The target is the small ribosomal subunit protein bS6 from an alphaproteobacterium.

Target sequence, numbered sequentially: MALYEHTFIARQDLSTAQAEGLIEHFQQVLTDNGGSVSDTEYWGLKTMAYKINKNRKGHYAYMRSDAPSAAVQEMERLMRLHDDVMRVLTVRVDEHEEGPSAVIQAKNARDERGPRRDRGPRRD

Starting nanobody (VHH), also numbered sequentially: QVQLVESGGGLVQAGGSLRLSCAASGSIRSAVNAGWYRQAPGKQRELVAAIYLGVDIHYADSVKGRFTLSRDNAKNTVYLQMNSLKPEDTAVYYCNVEGKYDYWGQGTQVTVSS

Backbone model:
């Protein structure tokens, strides 16, 4: 059992609901294989610096887990086979960060963007 | 607010090398993309190099083979090793880190003299 953070990028043509459904699907894969998921986040449809699989945008999804390595390996295997998933990152961590504290400290930054979509440097 | 601070810029002769560093003031562990962009006077900002999820690294054609991007997550730092520099590489170089939010540095000047 170890602590992980997982991020994946899904193809741009999905709706928000479909992208959130992928998060639920892979959360279930971890729990079915003996893991637990403590938090999930959907970060939105974001423009990328270059095209990936002919997509210039992608849906970003994030999960925090406590799982056996075999469960993580199975979830990543399924993610790499999934037609809607373009890229996957798993990082083993010593502890999960509490909430979005780094983001809150900087938020007031964020900014390179607009009033609800922060752009910037941010701002804030 | 997380701040990114670039260092390592300066004046160098053509053929020389510089190593740019970009250090973050807060945690960027969940930031999944990192990269460097540059902007010369009168030109649009252009991508130089980026690393996306896993080890998917992309370089602009004009820098392939000369520049190497790397990231040290333990030090919250992104690097750009620039070798065989040319006058055309003269620009302000900006660090970018992206995850839930986008963060940009203030830029560091690189000037390559002939």
């Amino acid at each position: 059992m170890a602590l992980y953070e997982h991020t994946f990028i899904a193809r741009q043509d999905l709706s928000t609901a479909q992208a959130e459904g992928l998060i639920e699907h892979f959360q279930q894969v971890l729990t079915d294989n003996g893991g637990s998921v403590s938090d999930t986040e959907y970060w939105g449809l974001k423009t990328m610096a270059y095209k990936i699989n002919k997509n210039r945008k992608g849906h970003y999804a994030y999960m925090r887990s406590d799982a056996p390595s075999a469960a993580v390996q199975e979830m990543e295997r399924l993610m790499r086979l999934h037609d809607d998933v373009m890229r996957v990152l798993t990082v083993r961590v010593d502890e999960h960060e509490e909430g979005p504290s780094a983001v809150i400290q900087a938020k007031n930054a964020r900014d390179e963007r607009g009033p609800r979509r922060d752009r910037g440097p941010r701002r804030d | 607010q997380v701040q990114l601070v670039e260092s390592g810029g300066g004046l160098v002769q053509a053929g020389g090398s510089l190593r740019l560093s970009c250090a973050a003031s807060g945690s960027i562990r969940s930031a999944v993309n990192a990269g460097w962009y540059r902007q010369a006077p009168g030109k649009q900002r252009e991508l130089v190099a980026a690393i996306y999820l896993g080890v998917d690294i992309h370089y602009a054609d004009s820098v392939k083979g000369r520049f190497t991007l790397s990231r040290d997550n333990a030090k919250n730092t992104v690097y750009l090793q620039m070798n065989s520099l040319k006058p055309e590489d003269t620009a302000v170089y900006y660090c970018n880190v992206e995850g839930k939010y986008d963060y940009w540095g203030q830029g560091t000047q690189v000037t390559v003299s002939s």

Every structure and every effect described here was computed, not measured: each variant was judged by comparing how a structure prediction model scored its interface with that of the running best.

### Variant 1: Ser30, Gly54 and Tyr103

The first variant combined Ser30→Leu + Gly54→Ile + Tyr103→Arg, and its predicted effect was strongly negative. The starting design stayed the running best. In it, Ser30 in CDR1 packed on the target's Trp43, while Gly54 in CDR2 and Tyr103 in CDR3 made only light contacts. With the mutations, the model no longer placed the binder reliably. The bulkier side chains and the added positive charge may have fitted poorly, but the three changes cannot be separated.

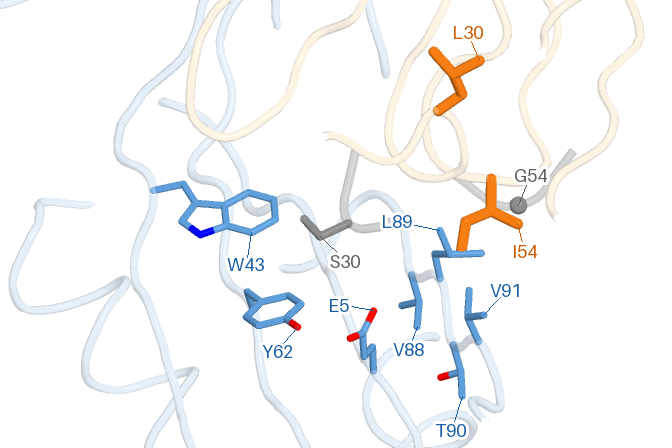
Ser30→Leu and Gly54→Ile, with the variant laid onto the earlier pose; old side chains are gray, new ones orange and target residues, including Glu5, Trp43 and Leu89, blue. Here and below, any dashes link polar atoms that lie close in one sampled model; a bond that most other predictions lack is treated as absent in the text.

### Variant 2: Leu53

Leu53→Met, in CDR2, was predicted to bind more tightly and became the running best. Leu53 already lay against the target strands, touching Thr7, Ile9, Arg87, Val88 and Leu89. Met53 kept all of these and added Phe8. A plausible reason is that methionine's long, flexible, nonpolar chain suits this largely hydrophobic patch. The pose also shifted, and the binder's Tyr101 lost its packing on Val103 and Lys107.

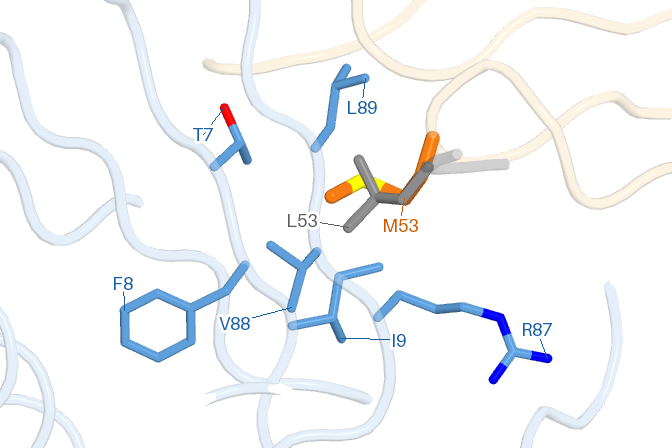
Leu53→Met beside target residues Thr7, Phe8, Ile9, Arg87, Val88 and Leu89.

### Variant 3: Asp56

Asp56→Trp was strongly disfavored by the calculation, so Asp56 was kept. This CDR2 residue formed a salt bridge with the target's Arg87, and its backbone hydrogen-bonded to Tyr50. No dependable pose emerged with Trp56. Tryptophan carries no charge to pair with Arg87, which may explain the drop.

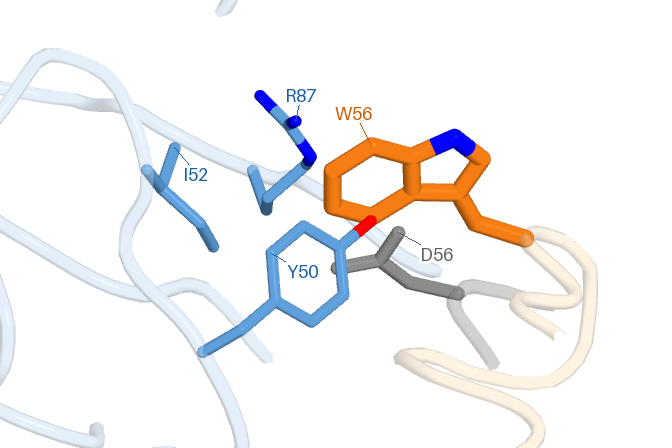
Asp56→Trp near target residues Tyr50, Ile52 and Arg87.

### Variant 4: Lys100

Lys100→Thr, in CDR3, was predicted to destabilize the complex badly and was not carried forward. Lys100 formed a salt bridge with the target's Glu41, packed on Trp43 and hydrogen-bonded through its own backbone to Lys46. Threonine is short and uncharged, so it could not have replaced the salt bridge, and the model lost confidence in the binding pose.

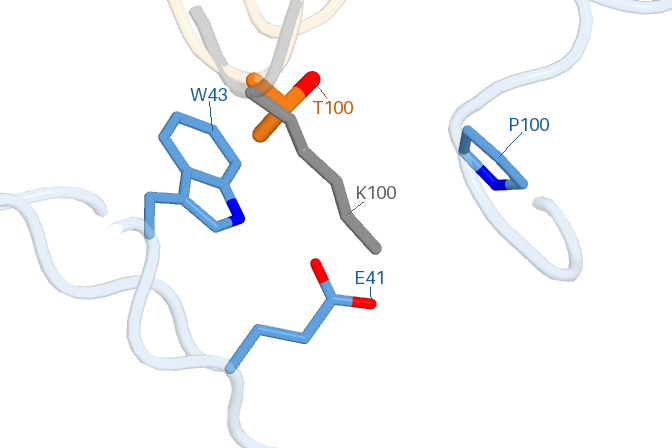
Lys100→Thr, laid onto the earlier pose, with target residues Glu41, Trp43 and Pro100.

### Variant 5: Asn96

Asn96→Trp outperformed the running best in silico and replaced it. Asn96, at the start of CDR3, had no steady contact with the target; Trp96 came into light contact with Ala49, in a target loop. The larger nonpolar surface may have helped, though so slight a contact explains the gain only in part.

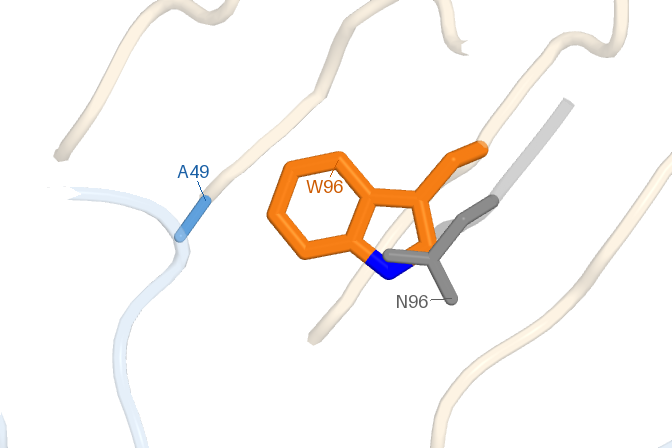
Asn96→Trp near the target's Ala49.

### Variant 6: Arg29, Met53 and Lys100

Arg29→Trp + Met53→Val + Lys100→Met was predicted to bind much more weakly, and the running best stood. Before the change, Arg29's side chain hydrogen-bonded to the backbone of Glu95, Met53 covered the Thr7–Ile9 and Arg87–Leu89 strands, and Lys100 held Trp43 and Lys46. Afterwards the interface could not be modelled with confidence. Two positive charges went and Met53 was shortened; any of these may have hurt, and the variant does not say which.

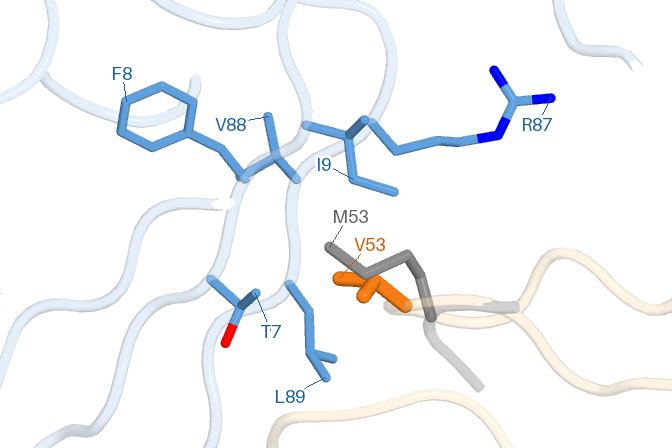
Met53→Val among target residues Thr7, Phe8, Ile9, Arg87, Val88 and Leu89.

### Variant 7: Val32, Trp96 and Gly99

The combination Val32→Glu + Trp96→Tyr + Gly99→Leu underperformed by a wide margin in silico and was dropped. In the running best, Val32 in CDR1 packed on Thr7 and Leu89, Trp96 grazed Ala49, and Gly99 hydrogen-bonded through its backbone to Lys46. The variant gave no trustworthy pose. Placing glutamate's charge where valine met a nonpolar surface is one likely problem, but the blame cannot be divided.

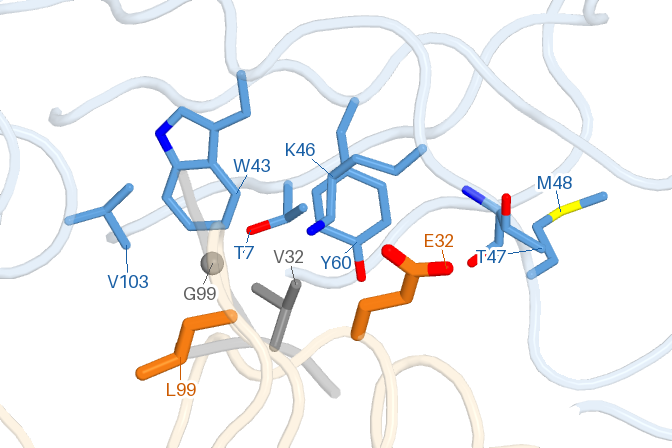
Val32→Glu and Gly99→Leu, with target residues including Thr7, Trp43, Lys46, Tyr60 and Val103.

### Variant 8: Asn33, Tyr52 and Asp56

Asn33→Gly + Tyr52→His + Asp56→Trp was favored by the calculation and became the running best. Gly33 gave up a hydrogen bond to the target's Tyr60, but His52 now hydrogen-bonded to Tyr60 and Arg87 while still packing on Tyr50. Trp56 exchanged the salt bridge with Arg87 for packing on the same residue. Asp56→Trp had failed alone in an earlier background, so its neighbors may matter; the new polar contacts of His52 perhaps compensated. No single mutation can claim the gain.

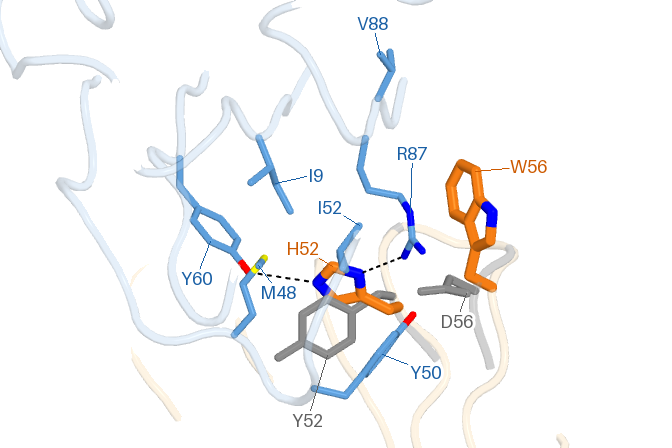
Tyr52→His and Asp56→Trp, with target residues including Tyr50, Tyr60 and Arg87.

### Variant 9: Glu98

Glu98→Asp, in CDR3, had a strongly negative predicted effect, and Glu98 was retained. Glu98 formed salt bridges with the target's Lys46 and Arg123. Asp98 kept the one to Lys46 and met Tyr60, but lost Arg123. The charge was unchanged, so the shorter side chain is the likely culprit, although the pose moved as well and His52 lost its hydrogen bond to Arg87.

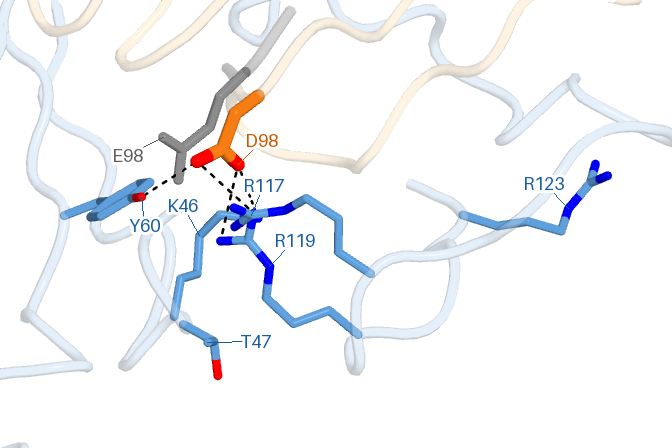
Glu98→Asp with target residues including Lys46, Tyr60 and Arg123.

### Variant 10: Val32

Val32→Leu was predicted to bind more weakly and was not adopted. Leu32 kept the packing on Thr7 and Tyr60 and even added Trp43, so local contact was not what was missing. The pose shifted, however, costing the His52 hydrogen bond to Arg87 and the Glu98 salt bridge with Lys46. Leucine's extra bulk may have pushed the loop out of place.

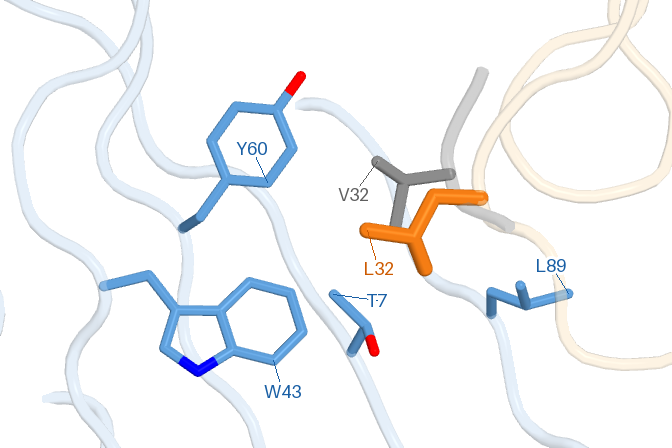
Val32→Leu near target residues Thr7, Trp43, Tyr60 and Leu89.

### Variant 11: Tyr103

Tyr103→Gly was disfavored by the calculation, leaving the running best unchanged. Tyr103, late in CDR3, packed on the target's Ile104; Gly103, having no side chain, reached nothing steadily. Losing that aromatic surface probably contributed. Lys100 meanwhile swung to new salt bridges with Glu5 and Glu97, which did not make up the difference.

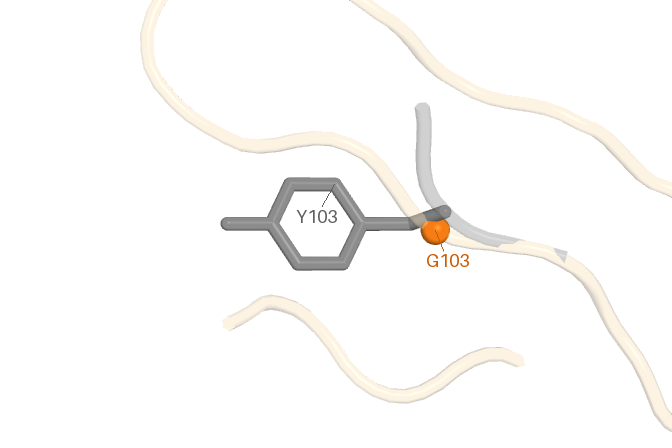
Tyr103→Gly, with the old binder laid onto the new pose; no target residue is close enough to be drawn.

### Variant 12: Val97

Val97→Tyr, in CDR3, was predicted to destabilize the complex, and Val97 stayed. Neither side chain made steady contact with the target, so any effect was indirect. In the shifted pose, Arg29 lost its packing on Val91, Arg45 lost Pro121 and His52 lost its hydrogen bond to Arg87. Tyrosine's size may have disturbed the loop.

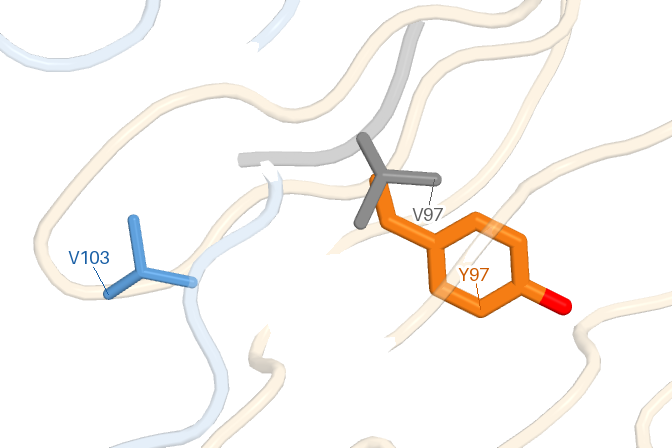
Val97→Tyr near the target's Val103.

### Variant 13: His52

His52→Ser was predicted to bind far more weakly and was set aside. His52 packed on Tyr50 and hydrogen-bonded to Tyr60 and Arg87; Ser52 kept only the packing. Serine is polar too, but it is small, and probably too short to make those hydrogen bonds from this position.

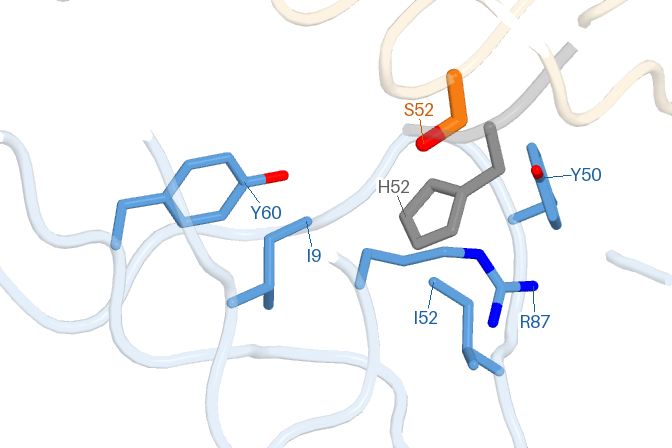
His52→Ser with target residues Ile9, Tyr50, Ile52, Tyr60 and Arg87.

### Variant 14: Ala34

Ala34→Val was predicted to stabilize the complex and was carried forward as the running best. Residue 34, at the end of CDR1, had no steady target contact before or after. The pose shifted slightly in its contacts, with Arg29's side chain gaining a hydrogen bond to the backbone of Arg92. That may be part of the benefit, but the contacts do not really explain it.

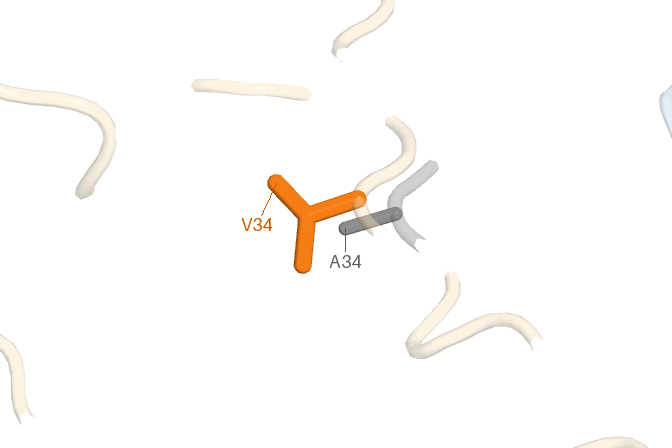
Ala34→Val in CDR1; no target residue is close enough to be drawn.

### Variant 15: Gly99

Gly99→Asn left the predicted effect essentially neutral, so the running best was kept. Gly99 lightly touched Trp43, Lys46, Val103 and Ile104; Asn99 touched only the first two. The binder's Val2 also lost its packing on Val103. Such weak contacts were apparently worth little either way.

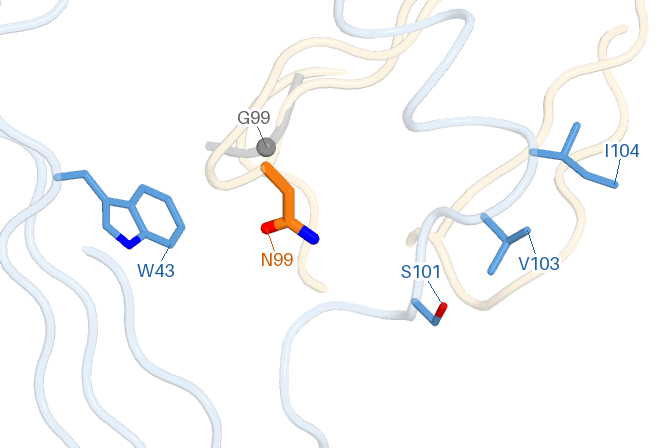
Gly99→Asn with target residues Trp43, Ser101, Val103 and Ile104.

### Variant 16: His52

His52→Phe underperformed in silico, and histidine remained. Phe52 packed more widely than His52, on Ile9, Met48, Tyr50 and Ile52, but it gave up the hydrogen bond to Arg87. Phenylalanine is aromatic but cannot form that side-chain hydrogen bond, which suggests that polarity counted for more here than extra nonpolar contact.

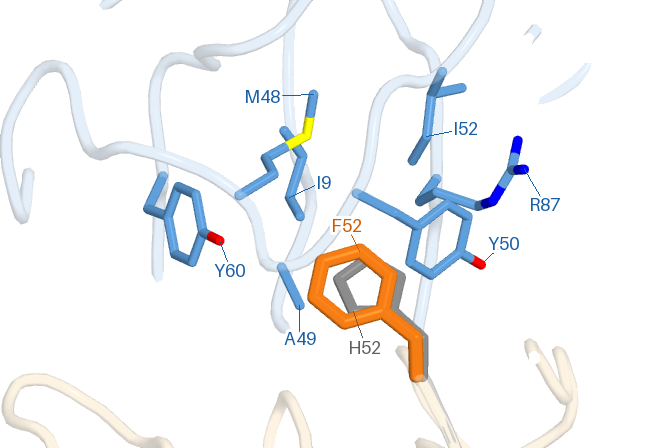
His52→Phe with target residues including Ile9, Met48, Tyr50, Ile52 and Arg87.

### Variant 17: Asp102

Asp102→Gly, in CDR3, had a negative predicted effect and was rejected. Neither residue held a steady contact with the target. The pose shifted and Val2 lost its packing on Val103, which offers only a partial account. Glycine's added flexibility may have loosened the loop.

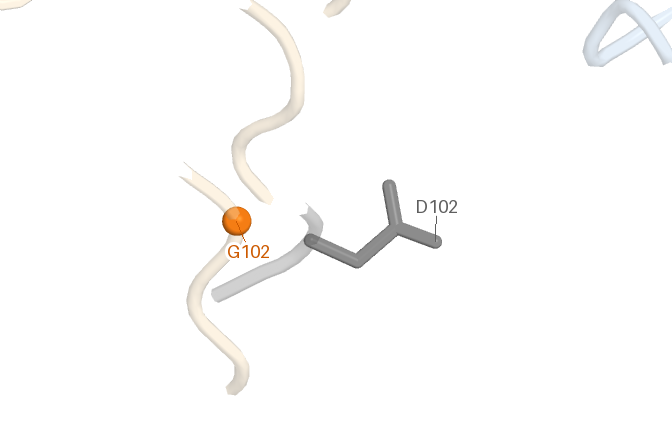
Asp102→Gly, with the old binder laid onto the new pose; no target residue is close enough to be drawn.

### Variant 18: His58

His58→Glu was strongly disfavored by the calculation, and His58 was kept. Both side chains packed on the target's Tyr50, but glutamate has no aromatic ring to offer it, a possible reason for the loss. The shifted pose also lacked the hydrogen bonds from Arg29 to the backbone of Arg92 and from His52 to Arg87.

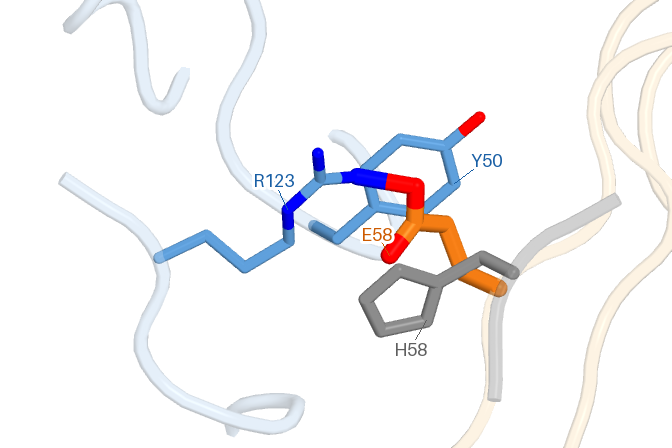
His58→Glu near target residues Tyr50 and Arg123.

### The final design

The overall best was the Ala34→Val variant, which also carried Leu53→Met, Asn96→Trp, Asn33→Gly, Tyr52→His and Asp56→Trp. It was predicted to bind far more tightly than the start, with a confidently modelled interface.

Final sequence: QVQLVESGGGLVQAGGSLRLSCAASGSIRSAVGVGWYRQAPGKQRELVAAIHMGVWIHYADSVKGRFTLSRDNAKNTVYLQMNSLKPEDTAVYYCWVEGKYDYWGQGTQVTVSS

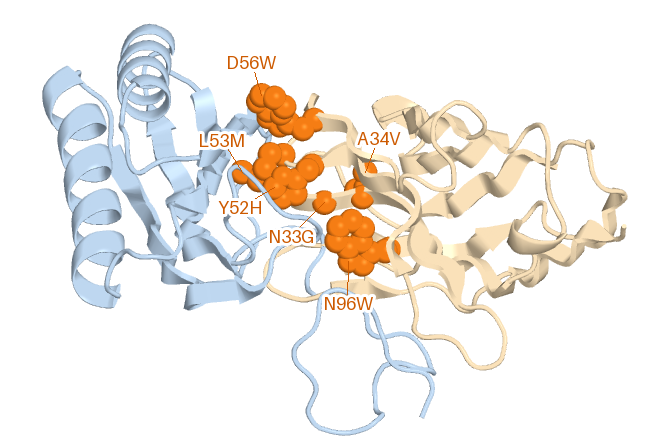
The whole final complex, with the target pale blue, the binder pale orange and the side chains that differ from the start shown as orange spheres.

### What this target wants from a binder

The predictions favor a long, flexible, nonpolar side chain at position 53, against the strands around Thr7–Ile9 and Arg87–Leu89. Methionine outperformed leucine; valine failed only in company, so its own effect is unknown. Position 100 favors lysine, which can pair with Glu41 and pack on Trp43. Threonine alone was costly there.

At position 52, the predictions favor histidine, which combines packing on Tyr50 with hydrogen bonding to Arg87. Serine and phenylalanine each kept only part of that. Position 58 favors histidine over glutamate against Tyr50, and position 98 favors glutamate over the shorter aspartate, even though its salt bridges did not appear in every pose.

Around the edge, tryptophan at 96 and tyrosine at 103 look useful. Valine at 32 did better than leucine; glutamate there was seen only in a failed combination. Position 99 tolerated asparagine. Tryptophan at 56 depended on its background, failing alone and succeeding alongside Gly33 and His52, so it is best not treated as a general rule.

What the predictions advise against is trading away charge or hydrogen bonding for bulk alone, and assuming that residues without target contacts are free to change: positions 34, 97 and 102 all shifted the outcome without steadily touching the target.